Designing a minibinder against a Bacteroidota BFN domain-containing protein

The target is a BFN domain-containing protein from Bacteroidota, or possibly one domain of it.

Target sequence: MYYVFRVLNPEDEHFVRDYCLTPCMSFLEFHHFLRRDLQLEGVGLASFFTTTEDYQPLMELTEMDMENDTDLPAIPMEQILVREVVNEVGQRLIYCFDILSERNLTLELTEKREAGSGTVSCIFAEGENPSASGDELATNRADIELLRMMIGAEDEDYEEDDELYDE

Starting binder, 85 residues: MSPRRRRKIKRLLRTIRRALKDLREWVRDDPELSQLVRRMEGAYANLLELYERDESDPMSIRRVKVLAKFAIRLYKELRERQARR

Here is the predicted structure of the unmutated complex.
């Protein structure tokens, strides 16, 4: 038994992917596959959301164990299998591929198949991968300097070693 | 501040707190990383205080995003180390 998910990008109507996967895989495994296939490995943390048919979020599937410190019920991705959440054609999910920028893809179970290949594969693709939110992913000098101020302004920072070299 | 922006900042602060909690445990045997995590916790506490007083301005929002970015990067790096063995 294999599931076919159609993945769309609300920001790009030309983007379509169909993924054929075993429903016995965890959402963490599915997340890692999506990162590889869409070339999003450098992006921060992601989440899945289970949704209503109108894409209203019901439950969050997270990379970290949030220990109930969330507005929605949350379960770590590694602890839940696709088949435990999705069982009927037409069920919908959201994949937020970057929680910092809150950029999403939508998913829908479109088909159940008897046969498939491996654990997950892309069986149809159109359109370019979502652009990473590149500006915030790159470690720029201003971000490093701001972090240094925030963590060093409360105590000695690494500049103490620099001062020893100057004088 | 708009309700949407406020909810986004709240989510980022919760993410920072959770990442730092795991990081603190993972770096217990590394004095340099432990000090870095403690300094980040201090920065987090300052940002949380500003958020609770509703004193968020554009620079404060930028600081929340920067702290989240680096906390997430460190979290992902060290989680990979934990998963390897």

The target's site combines acidic residues (Glu60, Glu67, Asp69, Asp71, Glu102, Asp143) with two nonpolar patches, one on loops (Leu45, Met64, Ile99, Leu100) and one helical (Leu146, Leu147, Met150, Ile151). All structures and outcomes here are computed predictions, not measurements. Each variant mutates the template, the best binder so far, and is compared with it.

1. Problem: What is the predicted binding consequence of Ala43Pro + Leu67Phe? Solution: Decline, and a large one. Position 43 in helix 2 and position 67 in helix 3 still touch target Met150, but binder Arg14 and Arg17 lose salt bridges to target Asp71 and Asp69. Proline may distort its helix, or phenylalanine may crowd the interface, though neither is tested alone. The template stays.

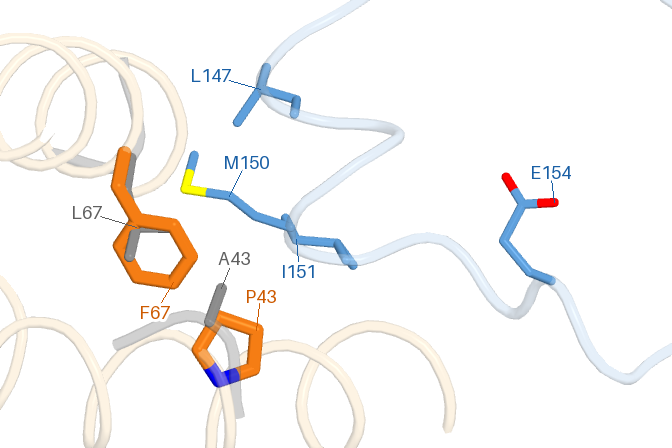
Ala43Pro + Leu67Phe near target Met150 and Ile151, with old side chains gray, new ones orange and target residues blue. Here and below, any dashes link polar atoms that lie close in one sampled model; only those that persist from model to model count as bonds in the text.

2. Problem: Consider Arg11Phe + Ala43Leu. Does it raise, lower or preserve predicted binding? Solution: Lowers it sharply. In helix 1, Phe11 keeps arginine's contact with target Ile99 but loses the hydrogen bond to Ser47 and salt bridge to Glu60. Leu43 still meets target Met150, while binder Leu67 no longer does. These contacts do not settle which mutation is responsible, and both are dropped.

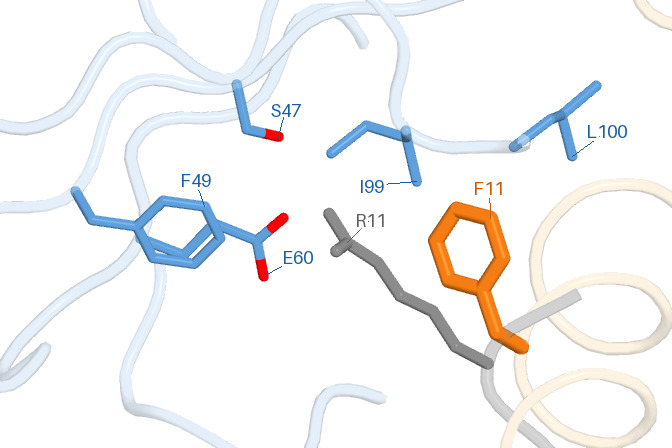
Arg11Phe beside target Ser47, Glu60 and Ile99.

3. Problem: Is Arg14Ser + Ala19Arg likely to gain or lose affinity? Solution: It is predicted to lose a great deal. In helix 1, Arg14 pairs with target Asp69 and Asp71, and Ala19 grazes target Met64. The variant cannot be placed reliably, so lost attraction and added bulk are only possible causes. Neither mutation is kept.

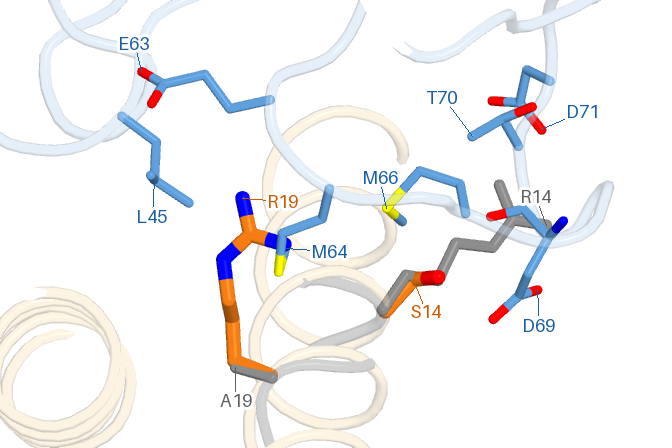
Arg14Ser + Ala19Arg, laid onto the template's pose, near target Met64, Asp69 and Asp71.

4. Problem: Would Ala43Ile + Lys69Tyr hurt binding? Solution: No, no real effect is predicted. Ile43 retains the contact with target Met150. In helix 3, Tyr69 gives up lysine's salt bridge to target Asp143 and backbone hydrogen bonds to Glu136 and Ala138, but lies against Leu100, Leu137 and Ala138. Nonpolar contact may offset the polar losses. The template stands.

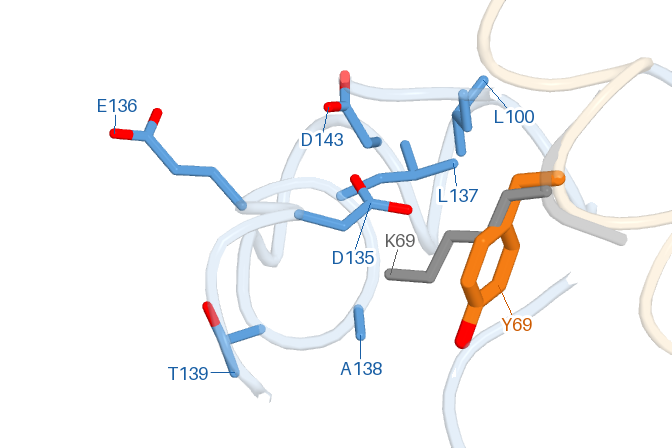
Lys69Tyr among target Leu100, Leu137, Ala138 and Asp143.

5. Problem: Which word describes the predicted effect of Lys76Glu on binding? Solution: Decline, a steep one. Lys76 in helix 3 touches target Gly44 and Leu45 and hydrogen-bonds to the backbone of Val43 and Gly44, though it sits near the target's like-charged Arg35. The variant has no dependable bound structure. A carboxylate plausibly suits neither backbone carbonyls nor a nonpolar surface, and the mutation is discarded.

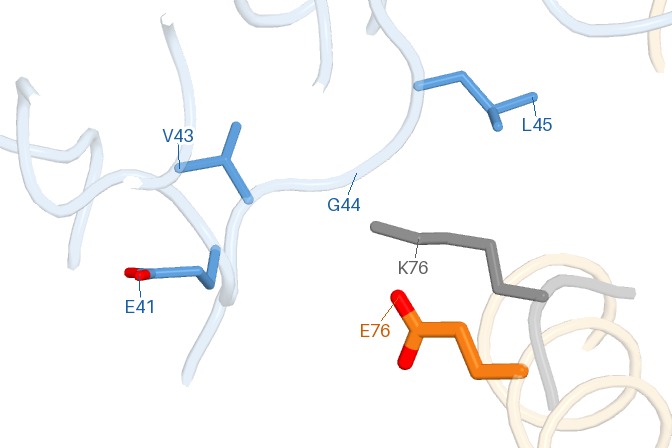
Lys76Glu, laid onto the template's pose, near target Glu41, Val43, Gly44 and Leu45.

6. Problem: Consider Arg11Glu. Is predicted binding raised, lowered or preserved? Solution: Preserved. Glu11 loses the contacts with target Ser47, Glu60 and Ile99, while binder Lys8 gains a hydrogen bond to the Ile99 backbone. Arginine's contacts thus seem dispensable, and their loss alone probably does not explain variant 2. The template keeps Arg11.

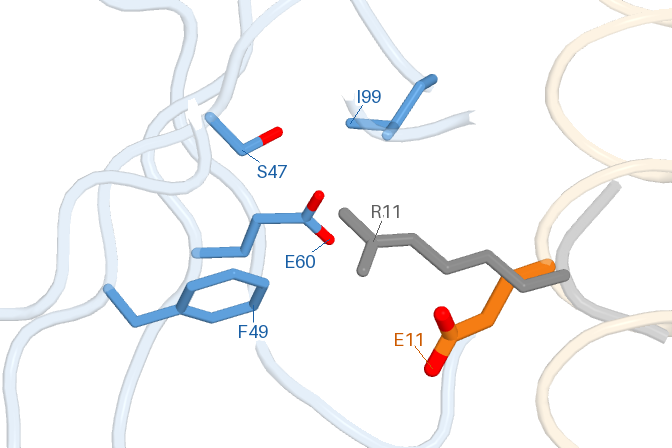
Arg11Glu beside target Ser47, Phe49, Glu60 and Ile99.

7. Problem: Should Ile72Leu gain or lose affinity? Solution: Likely neither; predicted affinity holds. Ile72 in helix 3 rests on target Gly44, Leu45 and Leu100. Leucine keeps the last two contacts, consistent with one hydrophobic side chain standing in for another. The template is unchanged.

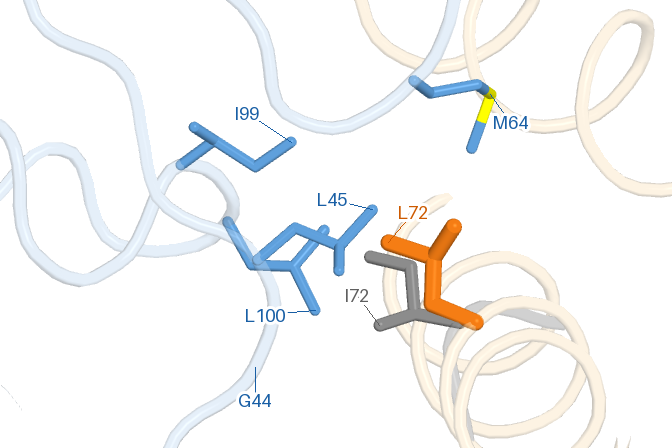
Ile72Leu near target Gly44, Leu45 and Leu100.

8. Problem: Would Lys76Val hurt how the binder sticks? Solution: No, it is predicted to help. Valine gives up the backbone hydrogen bonds but stays against target Leu45, which binder Tyr75 now also touches. The repulsion from target Arg35 disappears. Glutamate would remove that too, so the likelier lesson is that this spot prefers an uncharged, nonpolar side chain. Lys76Val joins the template.

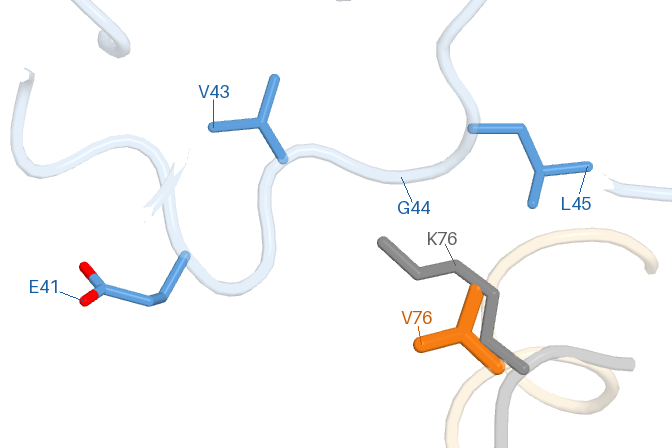
Lys76Val near target Val43, Gly44 and Leu45.

9. Problem: What binding change is expected from Thr15Gln? Solution: None. Thr15 in helix 1 only brushes the target, whereas the longer glutamine rests on target Met66 and Ile99. Binder Arg11 and Leu12 lose contacts nearby, perhaps cancelling the gain. Thr15 stays.

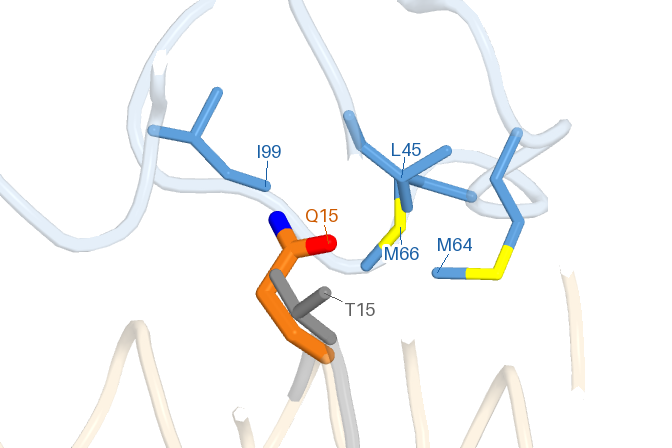
Thr15Gln near target Met64, Met66 and Ile99.

10. Problem: Consider Gly42Ala. Does it raise, lower or preserve modelled binding? Solution: Preserves it. Neither residue at this helix 2 position makes a lasting target contact, so the added methyl group presumably has little to act on. It is not carried forward.

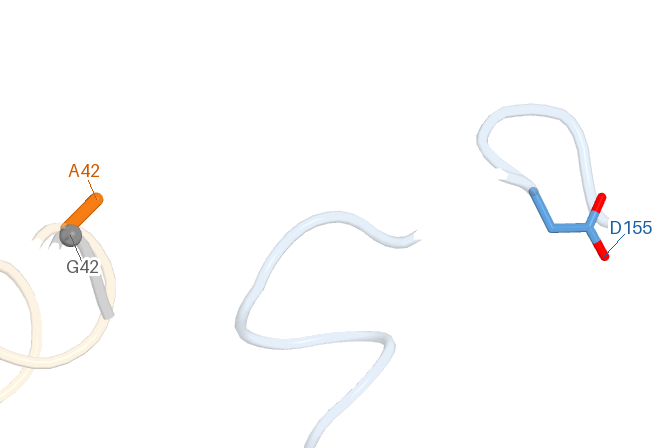
Gly42Ala with target Asp155.

11. Problem: Is Ile72Lys likely to gain or lose affinity? Solution: A large loss is predicted. In the current template, Ile72 lies against target Gly44, Leu45 and Ile99. No trustworthy pose emerges for the variant, but since leucine is tolerated, the cost of burying a charge in this nonpolar patch is a reasonable explanation. Ile72 stays.

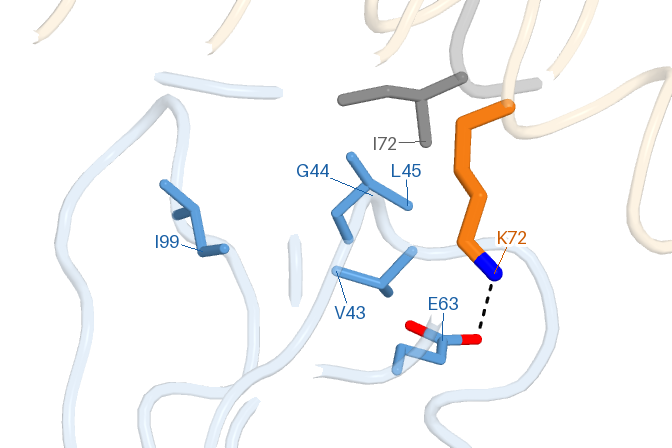
Ile72Lys, laid onto the template's pose, near target Gly44, Leu45 and Ile99.

12. Problem: Would Leu36Ile + Lys69Glu hurt binding? Solution: No, the prediction hardly moves. Position 36 in helix 2 loses a marginal contact with target Ile151. Glu69 loses lysine's hydrogen bonds and brings a like charge near target Asp143, yet still touches Leu100 and Leu137. As in variant 4, lysine's polar contacts appear nonessential. The template stands.

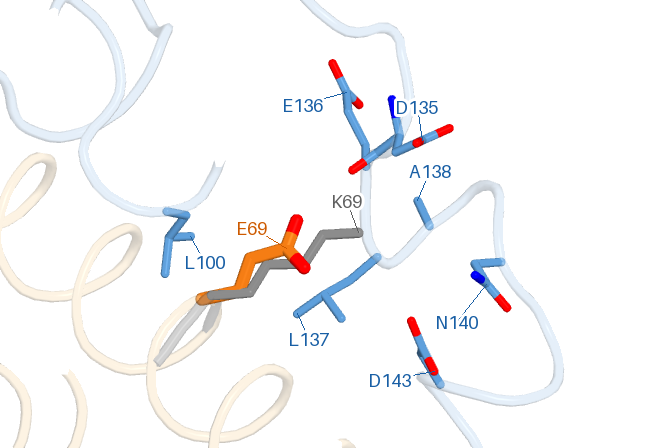
Lys69Glu among target Leu100, Leu137 and Asp143.

13. Problem: What verdict gives the predicted binding consequence of Arg73Ser? Solution: None. Arg73 in helix 3 hydrogen-bonds to target Thr139, while the short serine has no steady partner. Water may readily replace such a bond. The template keeps Arg73.

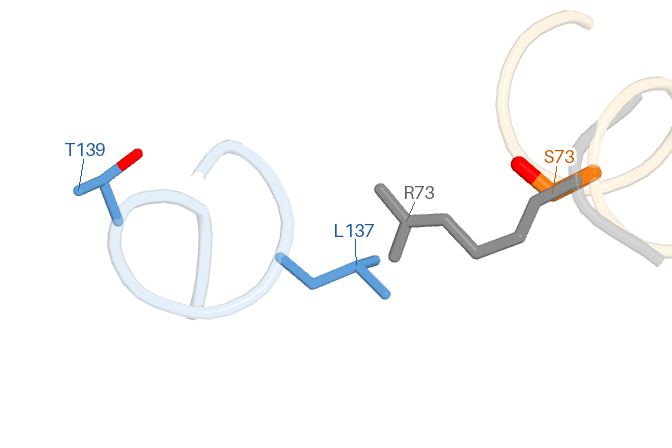
Arg73Ser near target Leu137 and Thr139.

14. Problem: Consider Ala43Glu + Arg62Glu. Does predicted binding rise, fall or hold? Solution: It holds. Glu43 still touches target Met150. In helix 3, Glu62 loses arginine's contact with target Leu146 and turns its salt bridge with Asp143 into a meeting of like charges. The contacts do not explain why this is tolerated. Neither mutation is adopted.

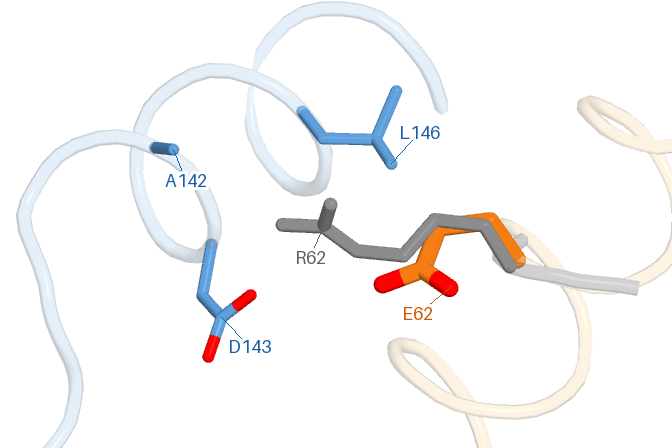
Arg62Glu near target Asp143 and Leu146.

15. Problem: Is Lys8His + Gly42Arg likely to gain or lose affinity? Solution: It is predicted to gain. In helix 1, His8 trades lysine's salt bridge with target Glu102 for a hydrogen bond to the Leu100 backbone, and lies against both residues. Binder Arg11 also reaches target Phe49. Arg42, like glycine, has no steady partner, although its charge may suit the acidic target. Either mutation could be responsible, and both join the template.

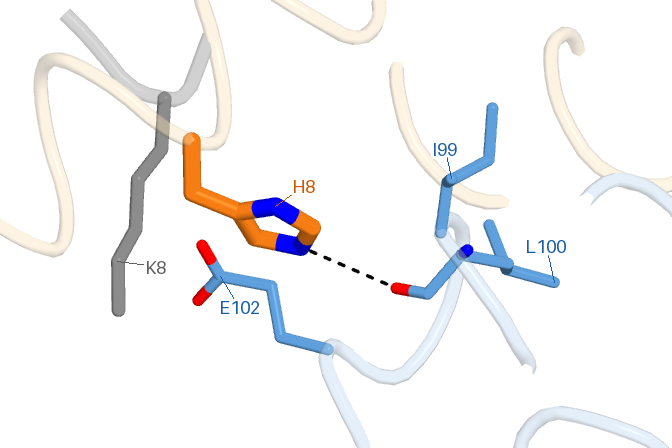
Lys8His beside target Ile99, Leu100 and Glu102.

16. Problem: Would Arg17Lys + Asp22Ile hurt binding? Solution: No, little effect is expected. In helix 1, Lys17 conserves the positive charge and the salt bridge to target Asp69. Ile22 touches target Met64 where aspartate has no stable contact, but this brings no evident benefit. The template is unchanged.

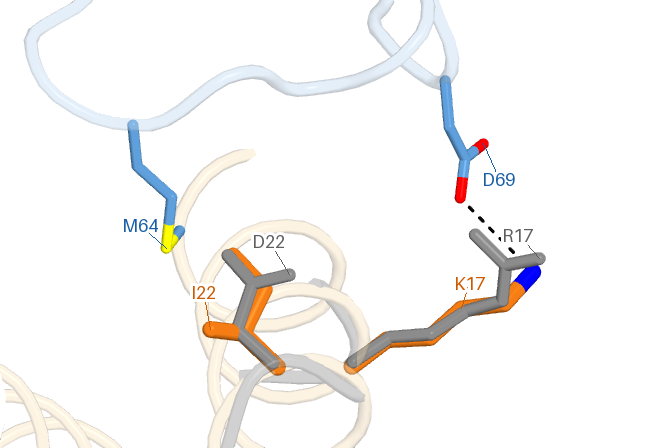
Arg17Lys + Asp22Ile near target Met64 and Asp69.

The best design overall carries Lys8His + Gly42Arg + Lys76Val. It is predicted to bind better than the starting binder, and its interface is modelled with confidence.

Final sequence: MSPRRRRHIKRLLRTIRRALKDLREWVRDDPELSQLVRRMERAYANLLELYERDESDPMSIRRVKVLAKFAIRLYVELRERQARR

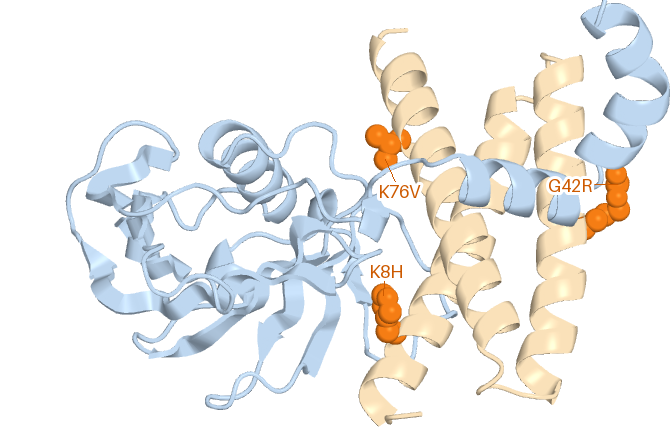
The final complex, with the target pale blue, the binder pale orange and the side chains of Lys8His + Gly42Arg + Lys76Val as orange spheres.

The predictions favor nonpolar side chains where binder helix 3 meets target Gly44 and Leu45: isoleucine or leucine at 72 and valine at 76. They also favor His8, against target Leu100, together with Arg42. Binder Val66 and Phe70 cover the target's helical patch, and Arg18 and Lys21 pair with target Glu67, though none of these four is varied. Binder Arg14 and either arginine or lysine at 17 complement the same acidic loop. The polar contacts of binder positions 11, 62, 69 and 73 appear less essential.

The predictions disfavor lysine at 72 and glutamate at 76. They also disfavor Ala43Pro + Leu67Phe, Arg11Phe + Ala43Leu and Arg14Ser + Ala19Arg, each judged only as a pair.